# Nanobody mutations at an acyl carrier protein interface

Target, acyl carrier protein: MSNVEERVKKIVAEQLGVKEDIANDASFVDDLGADSLDTVELVMALEEEFECEIPDDEAEKITTVQQAIDYVAKNA

Starting nanobody, numbered sequentially along its chain: QVQLQESGGGLVQAGGSLRLSCAASGSFFSERIMGWYRQAPGKQRELLASINSAGRTRYADSVKDRFTISRDNAKNTVYLQINSLKPEDTAVYYCNSFYADPYGKFSRYWGQGTQVTVSS

Co-folded model of the target and the binder:
């Protein structure tokens, strides 16, 4: 198993101030309580961790933990 | 639309300090995350520091104890104080503005950069 999932979940937990037991289908806004500022900071944290650029139009499509995992697995 | 203009770069001796400034135009400055990145020749652009609308700051580990980001919302300006400079800090330094509206639409803008050169 790739550690991408674990790394993404750690970032999400740290950025949103939530417990590490995060469902893969959890929505950042609807399930984890992220506001607009949190979503920007989450994108920046993912780019830094995975040394990748996430274009704004792709970042707008990343609304769940699984979507973040999928994006970075494909593009990092 | 946002326009960003960096200033304050230059040549400095190792151990020295510089204060970089970034003047922003456009609306919603106080609601934006402002950030500083740098890019050395042949390397990827790296995030150094950011400051959010509430004034909370974040720093890359490589610069955590040497760099300080601050903002002045009245002047639409963000600053980066860079201390204890090393030759490896030589790079073009970019100001960045990043915003998401309540509907999740993102906008991100970059300045043209200011060169920092650290001599030994």
């Amino acid at each position: 198993m790739s550690n991408v999932e674990e790394r993404v979940k750690k970032i999400v937990a740290e950025q949103l101030g939530v417990k590490e037991d995060i469902a893969n289908d959890a929505s950042f806004v609807d399930d984890l309580g992220a506001d607009s500022l949190d979503t920007v900071e989450l994108v920046m944290a993912l780019e830094e961790e995975f040394e990748c650029e996430i274009p704004d139009d792709e970042a707008e499509k990343i609304t769940t933990v699984q979507q973040a995992i999928d994006y970075v697995a494909k593009n990092a | 639309q946002v326009q960003l203009q960096e200033s304050g770069g230059g040549l400095v001796q190792a151990g020295g300090s510089l204060r970089l400034s970034c003047a922003a135009s456009g609306s919603f400055f106080s609601e934006r995350i402002m950030g500083w990145y740098r890019q050395a020749p042949g390397k990827q652009r790296e995030l150094l520091a950011s400051i959010n609308s509430a004034g909370r700051t974040r720093y890359a580990d490589s610069v955590k104890d040497r760099f300080t980001i601050s903002r002045d919302n009245a002047k639409n300006t963000v600053y980066l104080q860079i201390n204890s400079l090393k030759p490896e800090d030589t790079a073009v330094y970019y100001c960045n503005s990043f915003y998401a509206d309540p509907y999740g639409k993102f906008s991100r803008y970059w300045g043209q950069g200011t060169q920092v050169t650290v001599s030994s």

Every structure and outcome here is a computer prediction, and no binding has been measured.

## Trial 1: Ile33Val

The binder's Ile33, in CDR1, rests against the target's Leu37, Val40, Glu41 and Met44. How is the shorter valine expected to affect binding?

Result: Binding is likely improved over the starting design, and Ile33Val becomes the baseline. Valine keeps only the Val40 and Met44 contacts. Elsewhere, the binder's Lys105 leaves target Glu60, and its Arg108 loses a hydrogen bond to the backbone of target Ile54. Lost contacts do not explain a gain, but a compact side chain may fit this hydrophobic patch more easily.

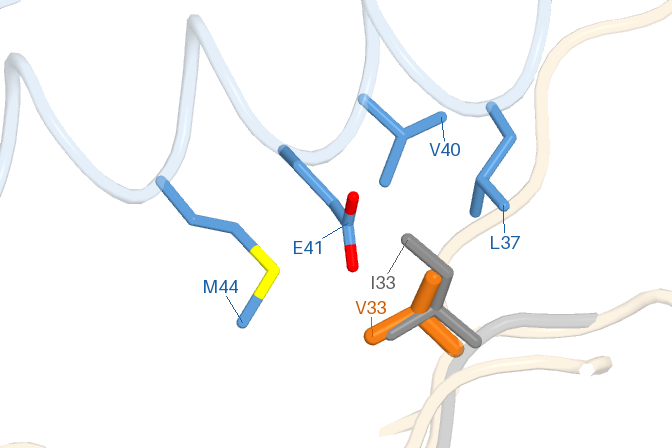
Ile33Val, with the old side chain in gray, the new one in orange and target Leu37, Val40, Glu41 and Met44 in blue. Dashes in these pictures mark polar contacts in a single prediction; some don't hold up in repeat predictions, and the text doesn't count them.

## Trial 2: Asp101Gln

Asp101, in the binder's CDR3, makes a backbone hydrogen bond to target Ser36. Which is predicted to bind more tightly, the glutamine variant or the baseline?

Result: The baseline. Gln101 has no lasting contact with the target, although the binder's Lys105 returns to Glu60. Since the lost bond comes from the backbone, aspartate may help indirectly by shaping the loop.

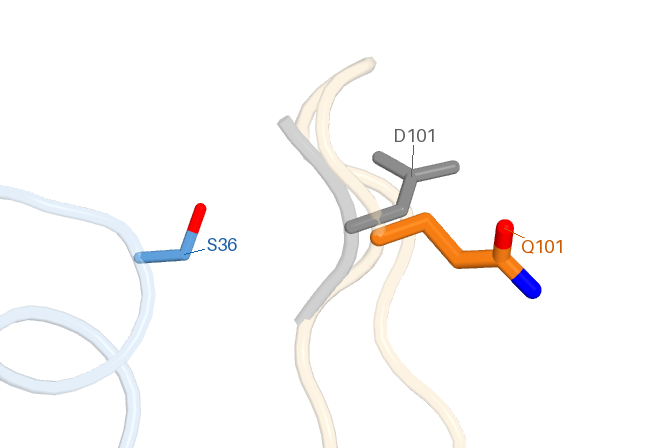
Asp101Gln, shown with target Ser36.

## Trial 3: Phe106Leu

The binder's Phe106, in CDR3, nestles among target Thr39, Val40, Val43, Asp56, Ala59 and Glu60, and its backbone hydrogen-bonds to Glu60. Does leucine make the modelled association less stable?

Result: Yes, much less stable, and the mutation is dropped. The model cannot place this variant reliably on the target. Leucine is hydrophobic too, so the site probably depends on the size and flat shape of the phenyl ring.

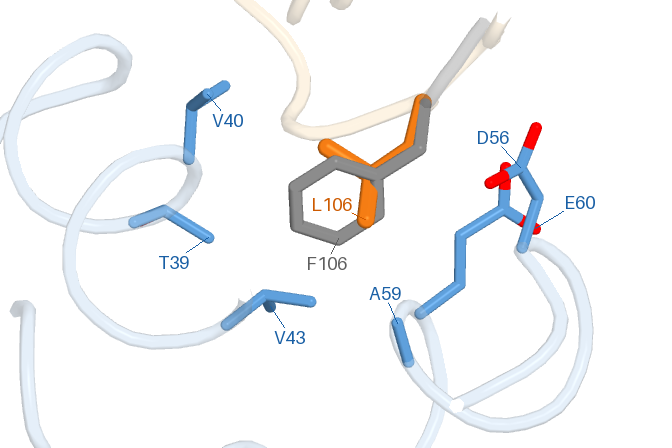
Phe106Leu, shown with target Thr39, Val40, Val43, Asp56, Ala59 and Glu60.

## Trial 4: Gly104Asp

Gly104, in the binder's CDR3, only grazes target Glu60. What binding outcome is expected with aspartate here?

Result: Binding is likely to be severely impaired relative to the baseline, and no dependable binding geometry emerges. Aspartate brings negative charge toward an acidic surface, and it may also restrict a backbone shape that glycine allows.

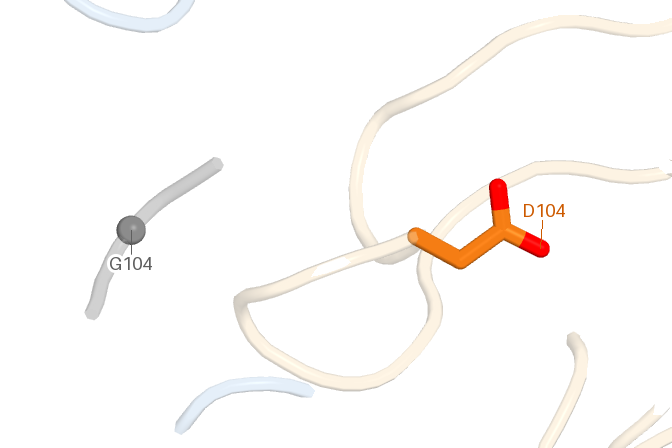
Gly104Asp, with the variant overlaid on the baseline's pose and no target residue near enough to draw.

## Trial 5: Phe98Met

The binder's Phe98, in CDR3, lies against target Val40, Val43 and Met44. Is the methionine variant or the baseline predicted to hold the target more tightly?

Result: The baseline, by a wide margin. Met98 reaches Val40 and Met44 but misses Val43, and the backbone hydrogen bond to target Ser36 passes from the binder's Asp101 to its Ala100. A slim, flexible chain probably covers this hydrophobic helix face less well than a rigid ring.

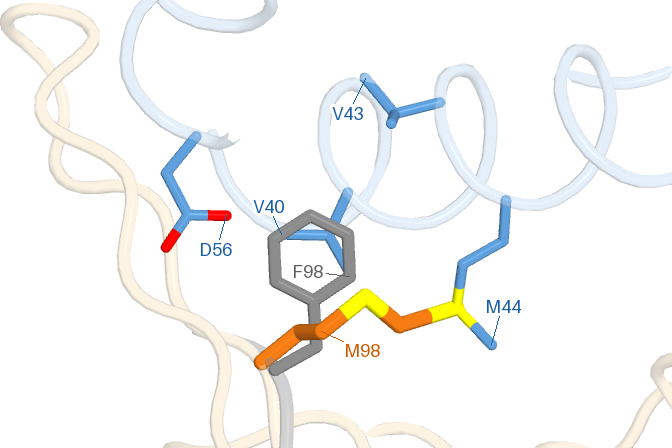
Phe98Met, shown with target Val40, Val43, Met44 and Asp56.

## Trial 6: Asn52Phe

Asn52, in the binder's CDR2, touches target Leu37 and Glu41 and hydrogen-bonds to Glu41. Does phenylalanine destabilize the predicted complex?

Result: Yes, greatly, so Asn52 stays. The ring sits against Glu41 without a hydrogen bond and loses Leu37. The binder's Arg58 gains contact with target Ala45 and a salt bridge to Glu48, and its Arg108 regains the Ile54 backbone bond. These apparently cannot offset leaving the Glu41 carboxylate beside a nonpolar group.

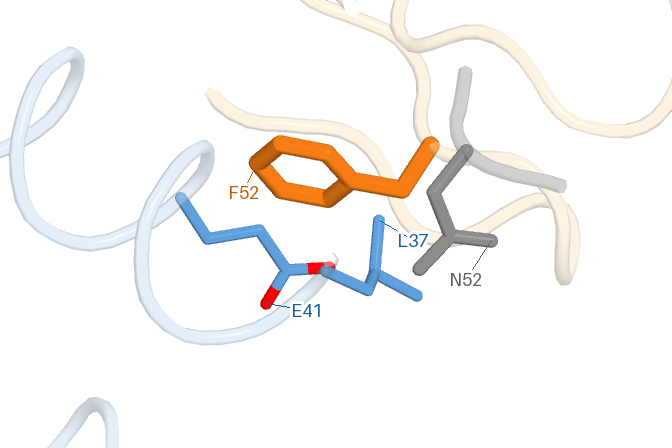
Asn52Phe, shown with target Leu37 and Glu41.

## Trial 7: Ala100Ile

The binder's Ala100, in CDR3, contacts target Ser36. How is isoleucine expected to change binding?

Result: Binding is likely impaired, and the baseline stands. Ile100 extends its reach to Thr39 and Val40, while the binder's Arg56 forms a salt bridge with target Glu41 and its Arg108 bonds to the Ile54 backbone. However, neighboring Asp101 loses its hydrogen bond to target Ser36, suggesting that the added bulk displaces the loop.

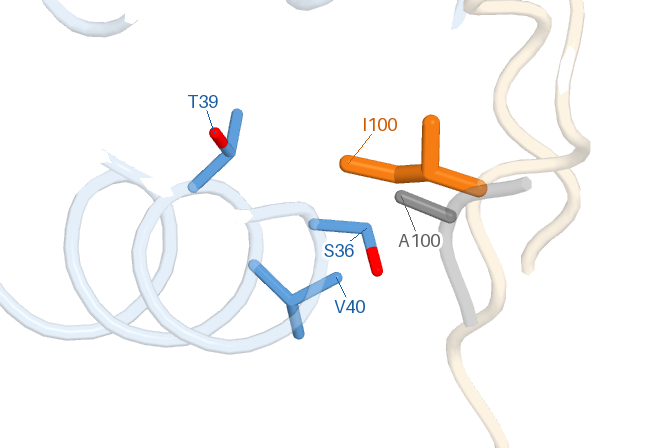
Ala100Ile, shown with target Ser36, Thr39 and Val40.

## Trial 8: Arg108Pro

Arg108, in the binder's CDR3, forms salt bridges with target Glu47 and Asp56, and its backbone hydrogen-bonds to Asp56. Which should bind more tightly in the model, the proline variant or the baseline?

Result: The baseline, by far. The variant's position on the target is too uncertain to read contacts from. Proline has neither a positive charge nor a backbone NH, so it probably gives up both ways of engaging this acidic patch.

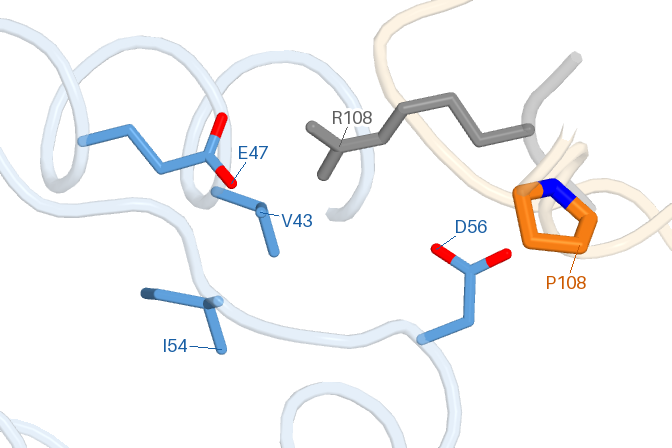
Arg108Pro, overlaid on the baseline's pose, with target Val43, Glu47, Ile54 and Asp56.

## Trial 9: Ser53Ile

The binder's Ser53, in CDR2, makes only glancing contact with target Leu37. Does isoleucine make the computed association less stable?

Result: Yes, much less stable, and Ser53 is retained. Ile53 settles against Leu37, but the binder's Asn52 loses its own contact there. The binder's Tyr37, Ser50 and Arg58 pick up target Glu47, Met44 and Glu48, respectively. Such scattered changes suggest that the larger side chain shifts the binder into a poorer fit.

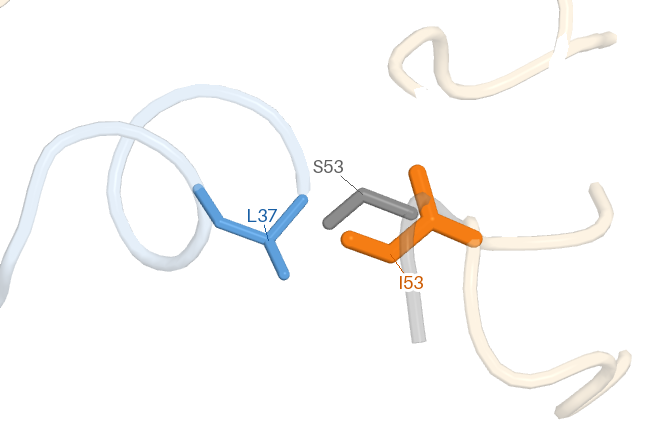
Ser53Ile, shown with target Leu37.

## Trial 10: Asp101Leu

In the baseline, the binder's Asp101 still hydrogen-bonds through its backbone to target Ser36. What is the expected effect of leucine at this CDR3 position?

Result: Binding is likely to be strongly impaired, so Asp101 remains. Leu101 makes no persistent target contact, though the binder's Tyr37 gains target Met44 and Glu47, and its Lys105 gains Glu60. Both glutamine and leucine lose the Ser36 bond, which supports a loop-shaping role for aspartate. Leucine may fare worse because it leaves a nonpolar group exposed.

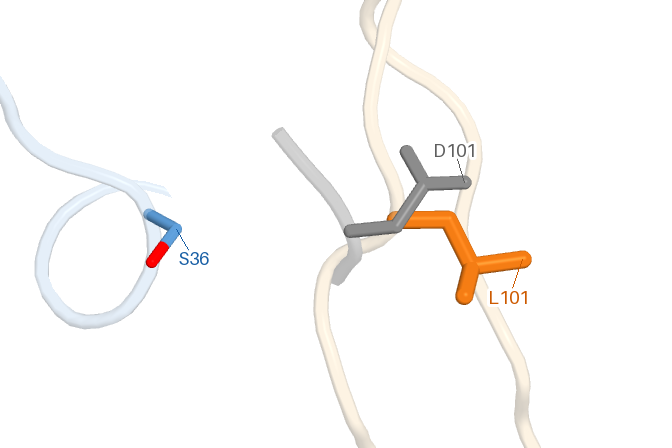
Asp101Leu, shown with target Ser36.

## Trial 11: Val33Leu

The binder's Val33, in CDR1, sits against target Val40 and Met44. Does the prediction favor tighter binding for the leucine variant or the baseline?

Result: The baseline. Leu33 adds contact with Glu41, the binder's Arg58 forms a salt bridge to that same residue, and its Arg108 bonds to the target's Ile54 backbone. The bond from binder Asp101 to target Ser36 disappears. Both leucine and isoleucine reach Glu41 and trail valine, so the extra carbon may crowd this charged edge of the patch.

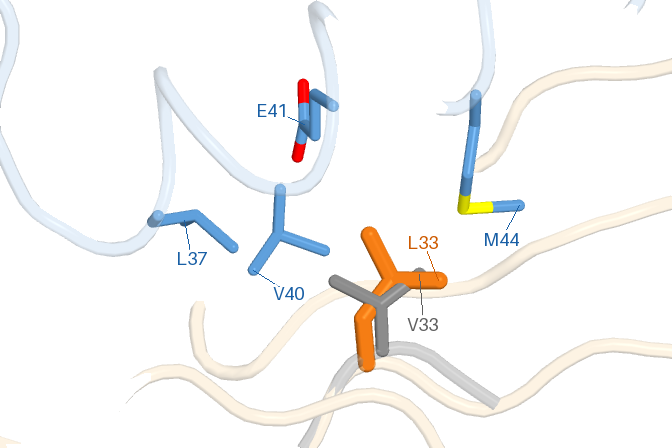
Val33Leu, shown with target Leu37, Val40, Glu41 and Met44.

## Trial 12: Asn52Asp

The binder's Asn52, in CDR2, contacts target Leu37 and hydrogen-bonds to Glu41. Does the similarly sized aspartate weaken the predicted association?

Result: Yes, drastically, and the mutation is discarded. The model finds no convincing arrangement for the complex. Aspartate replaces a hydrogen-bond donor with a negative charge that probably repels Glu41. Taken with the phenylalanine trial, this points to a need for a donor here.

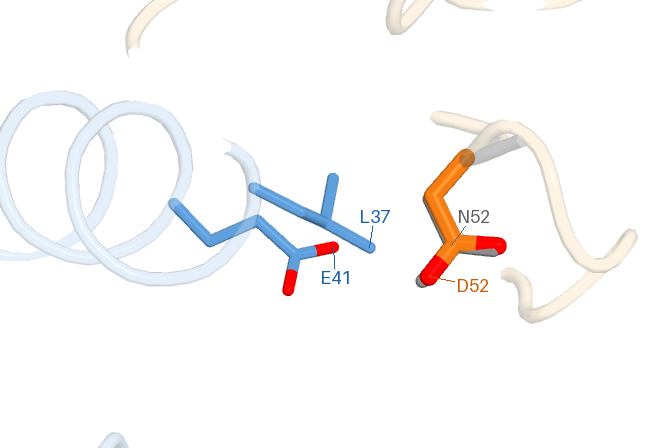
Asn52Asp, overlaid on the baseline's pose, with target Leu37 and Glu41.

## Trial 13: Phe106Trp

The binder's Phe106 occupies the site lined by target Thr39, Val40, Val43, Asp56, Ala59 and Glu60. How is tryptophan expected to perform in this CDR3 position?

Result: Binding is likely far poorer than the baseline's, and the variant cannot be positioned with confidence. Aromatic character alone seems insufficient, and the double ring may be too large for the space between the target's helices.

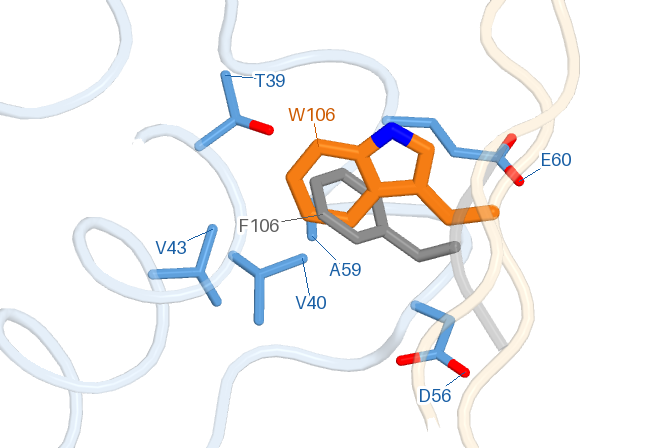
Phe106Trp, shown with target Thr39, Val40, Val43, Asp56, Ala59 and Glu60.

## Trial 14: Phe106Arg

The binder's Phe106 touches the acidic Asp56 and Glu60 of the target, as well as Thr39, Val40, Val43 and Ala59. Which is predicted to bind more tightly, the arginine variant or the baseline?

Result: The baseline, and the gap is large. No trustworthy model of the bound variant emerges. Despite the nearby acids, arginine would probably have to bury its charge against nonpolar side chains. None of the replacements tried reproduces phenylalanine's fit.

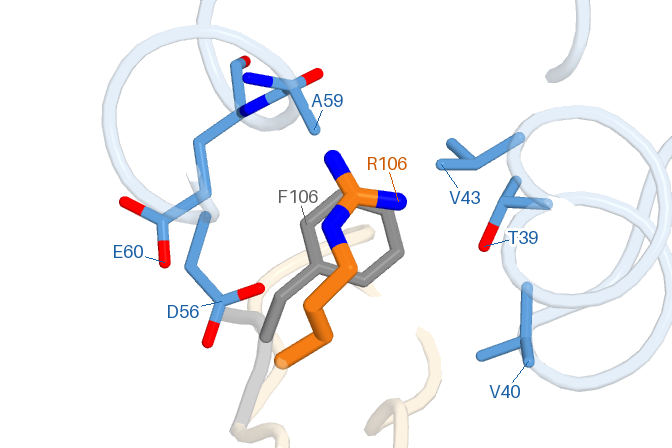
Phe106Arg, overlaid on the baseline's pose, with target Thr39, Val40, Val43, Asp56, Ala59 and Glu60.

## Trial 15: Tyr99Ala

Tyr99, in the binder's CDR3, only brushes target Val40. Does alanine make the modelled association less stable?

Result: No, it becomes more stable, and Tyr99Ala joins Ile33Val in the baseline. Ala99 is just as marginal a contact for Val40, so the contacts do not explain the improvement. Removing a bulky ring may let the loop settle more easily.

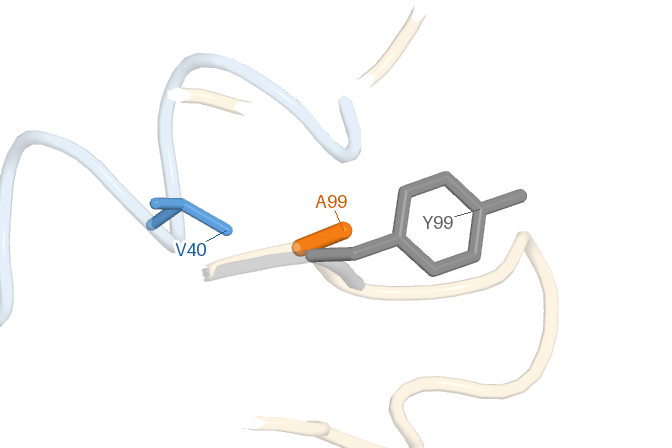
Tyr99Ala, shown with target Val40.

## Trial 16: Arg108Lys

In the current baseline, the binder's Arg108 forms a salt bridge with target Glu47 and a backbone hydrogen bond to Asp56. What binding outcome is expected with lysine at this CDR3 position?

Result: Binding is likely to be greatly impaired, so Arg108 stays. Lys108 preserves both interactions and also rests against Asp56, leaving the drop unexplained by contacts. Arginine's broad, flat guanidinium group may engage the acidic patch in a way that a single amino group cannot.

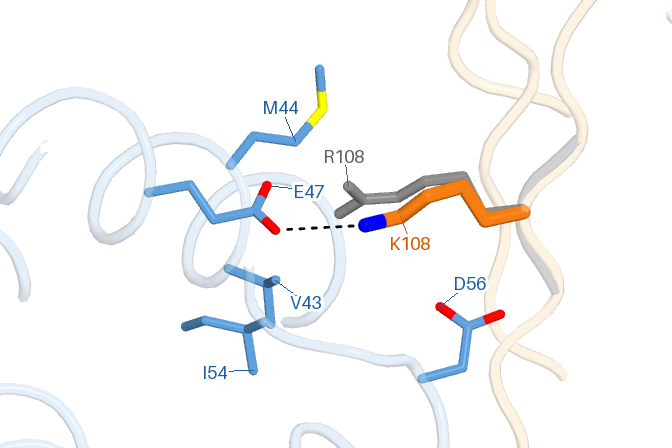
Arg108Lys, shown with target Val43, Met44, Glu47, Ile54 and Asp56.

## What this target wants from a binder

The best design is Ile33Val + Tyr99Ala, which has a confidently modelled interface and is predicted to bind far better than the starting nanobody.

Its sequence: QVQLQESGGGLVQAGGSLRLSCAASGSFFSERVMGWYRQAPGKQRELLASINSAGRTRYADSVKDRFTISRDNAKNTVYLQINSLKPEDTAVYYCNSFAADPYGKFSRYWGQGTQVTVSS

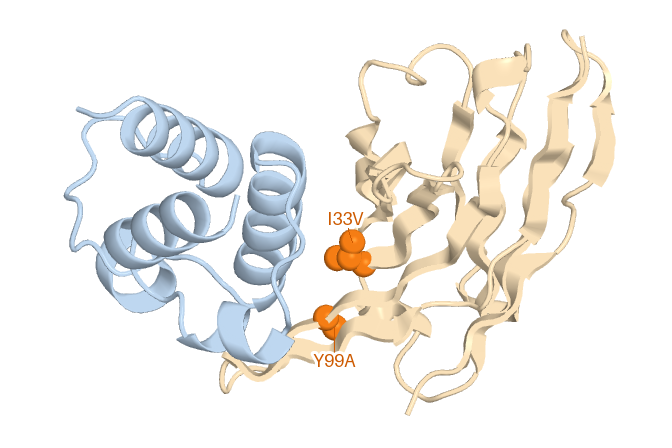
The final complex, with the target in pale blue, the binder in pale orange and the side chains changed by Ile33Val + Tyr99Ala as orange spheres.

The predictions favor closely fitted hydrophobic side chains over the target's Val40, Val43 and Met44. On the binder, that means a compact Val33, the ring of Phe98 and the untested framework residue Leu47. Binder position 106, which reaches from target Thr39 and Val43 to Ala59 and Glu60, favors phenylalanine over smaller, larger or charged alternatives.

Around this core, the predictions favor specific polar partners. The binder's Asn52 donates a hydrogen bond to target Glu41, and Arg108 pairs with Glu47 while its backbone bonds to Asp56. Its Asp101 maintains a backbone bond to target Ser36. The framework's Arg45, also untested, forms a salt bridge with target Glu53.

At the margins, they favor small binder residues: Ser53, Ala99, Ala100 and Gly104. They argue against adding bulk there, placing negative charge near the target's Glu41 or Glu60, or treating lysine as equivalent to Arg108. Several variants gain contacts yet are predicted to bind less well, so fit appears to matter more than added contact.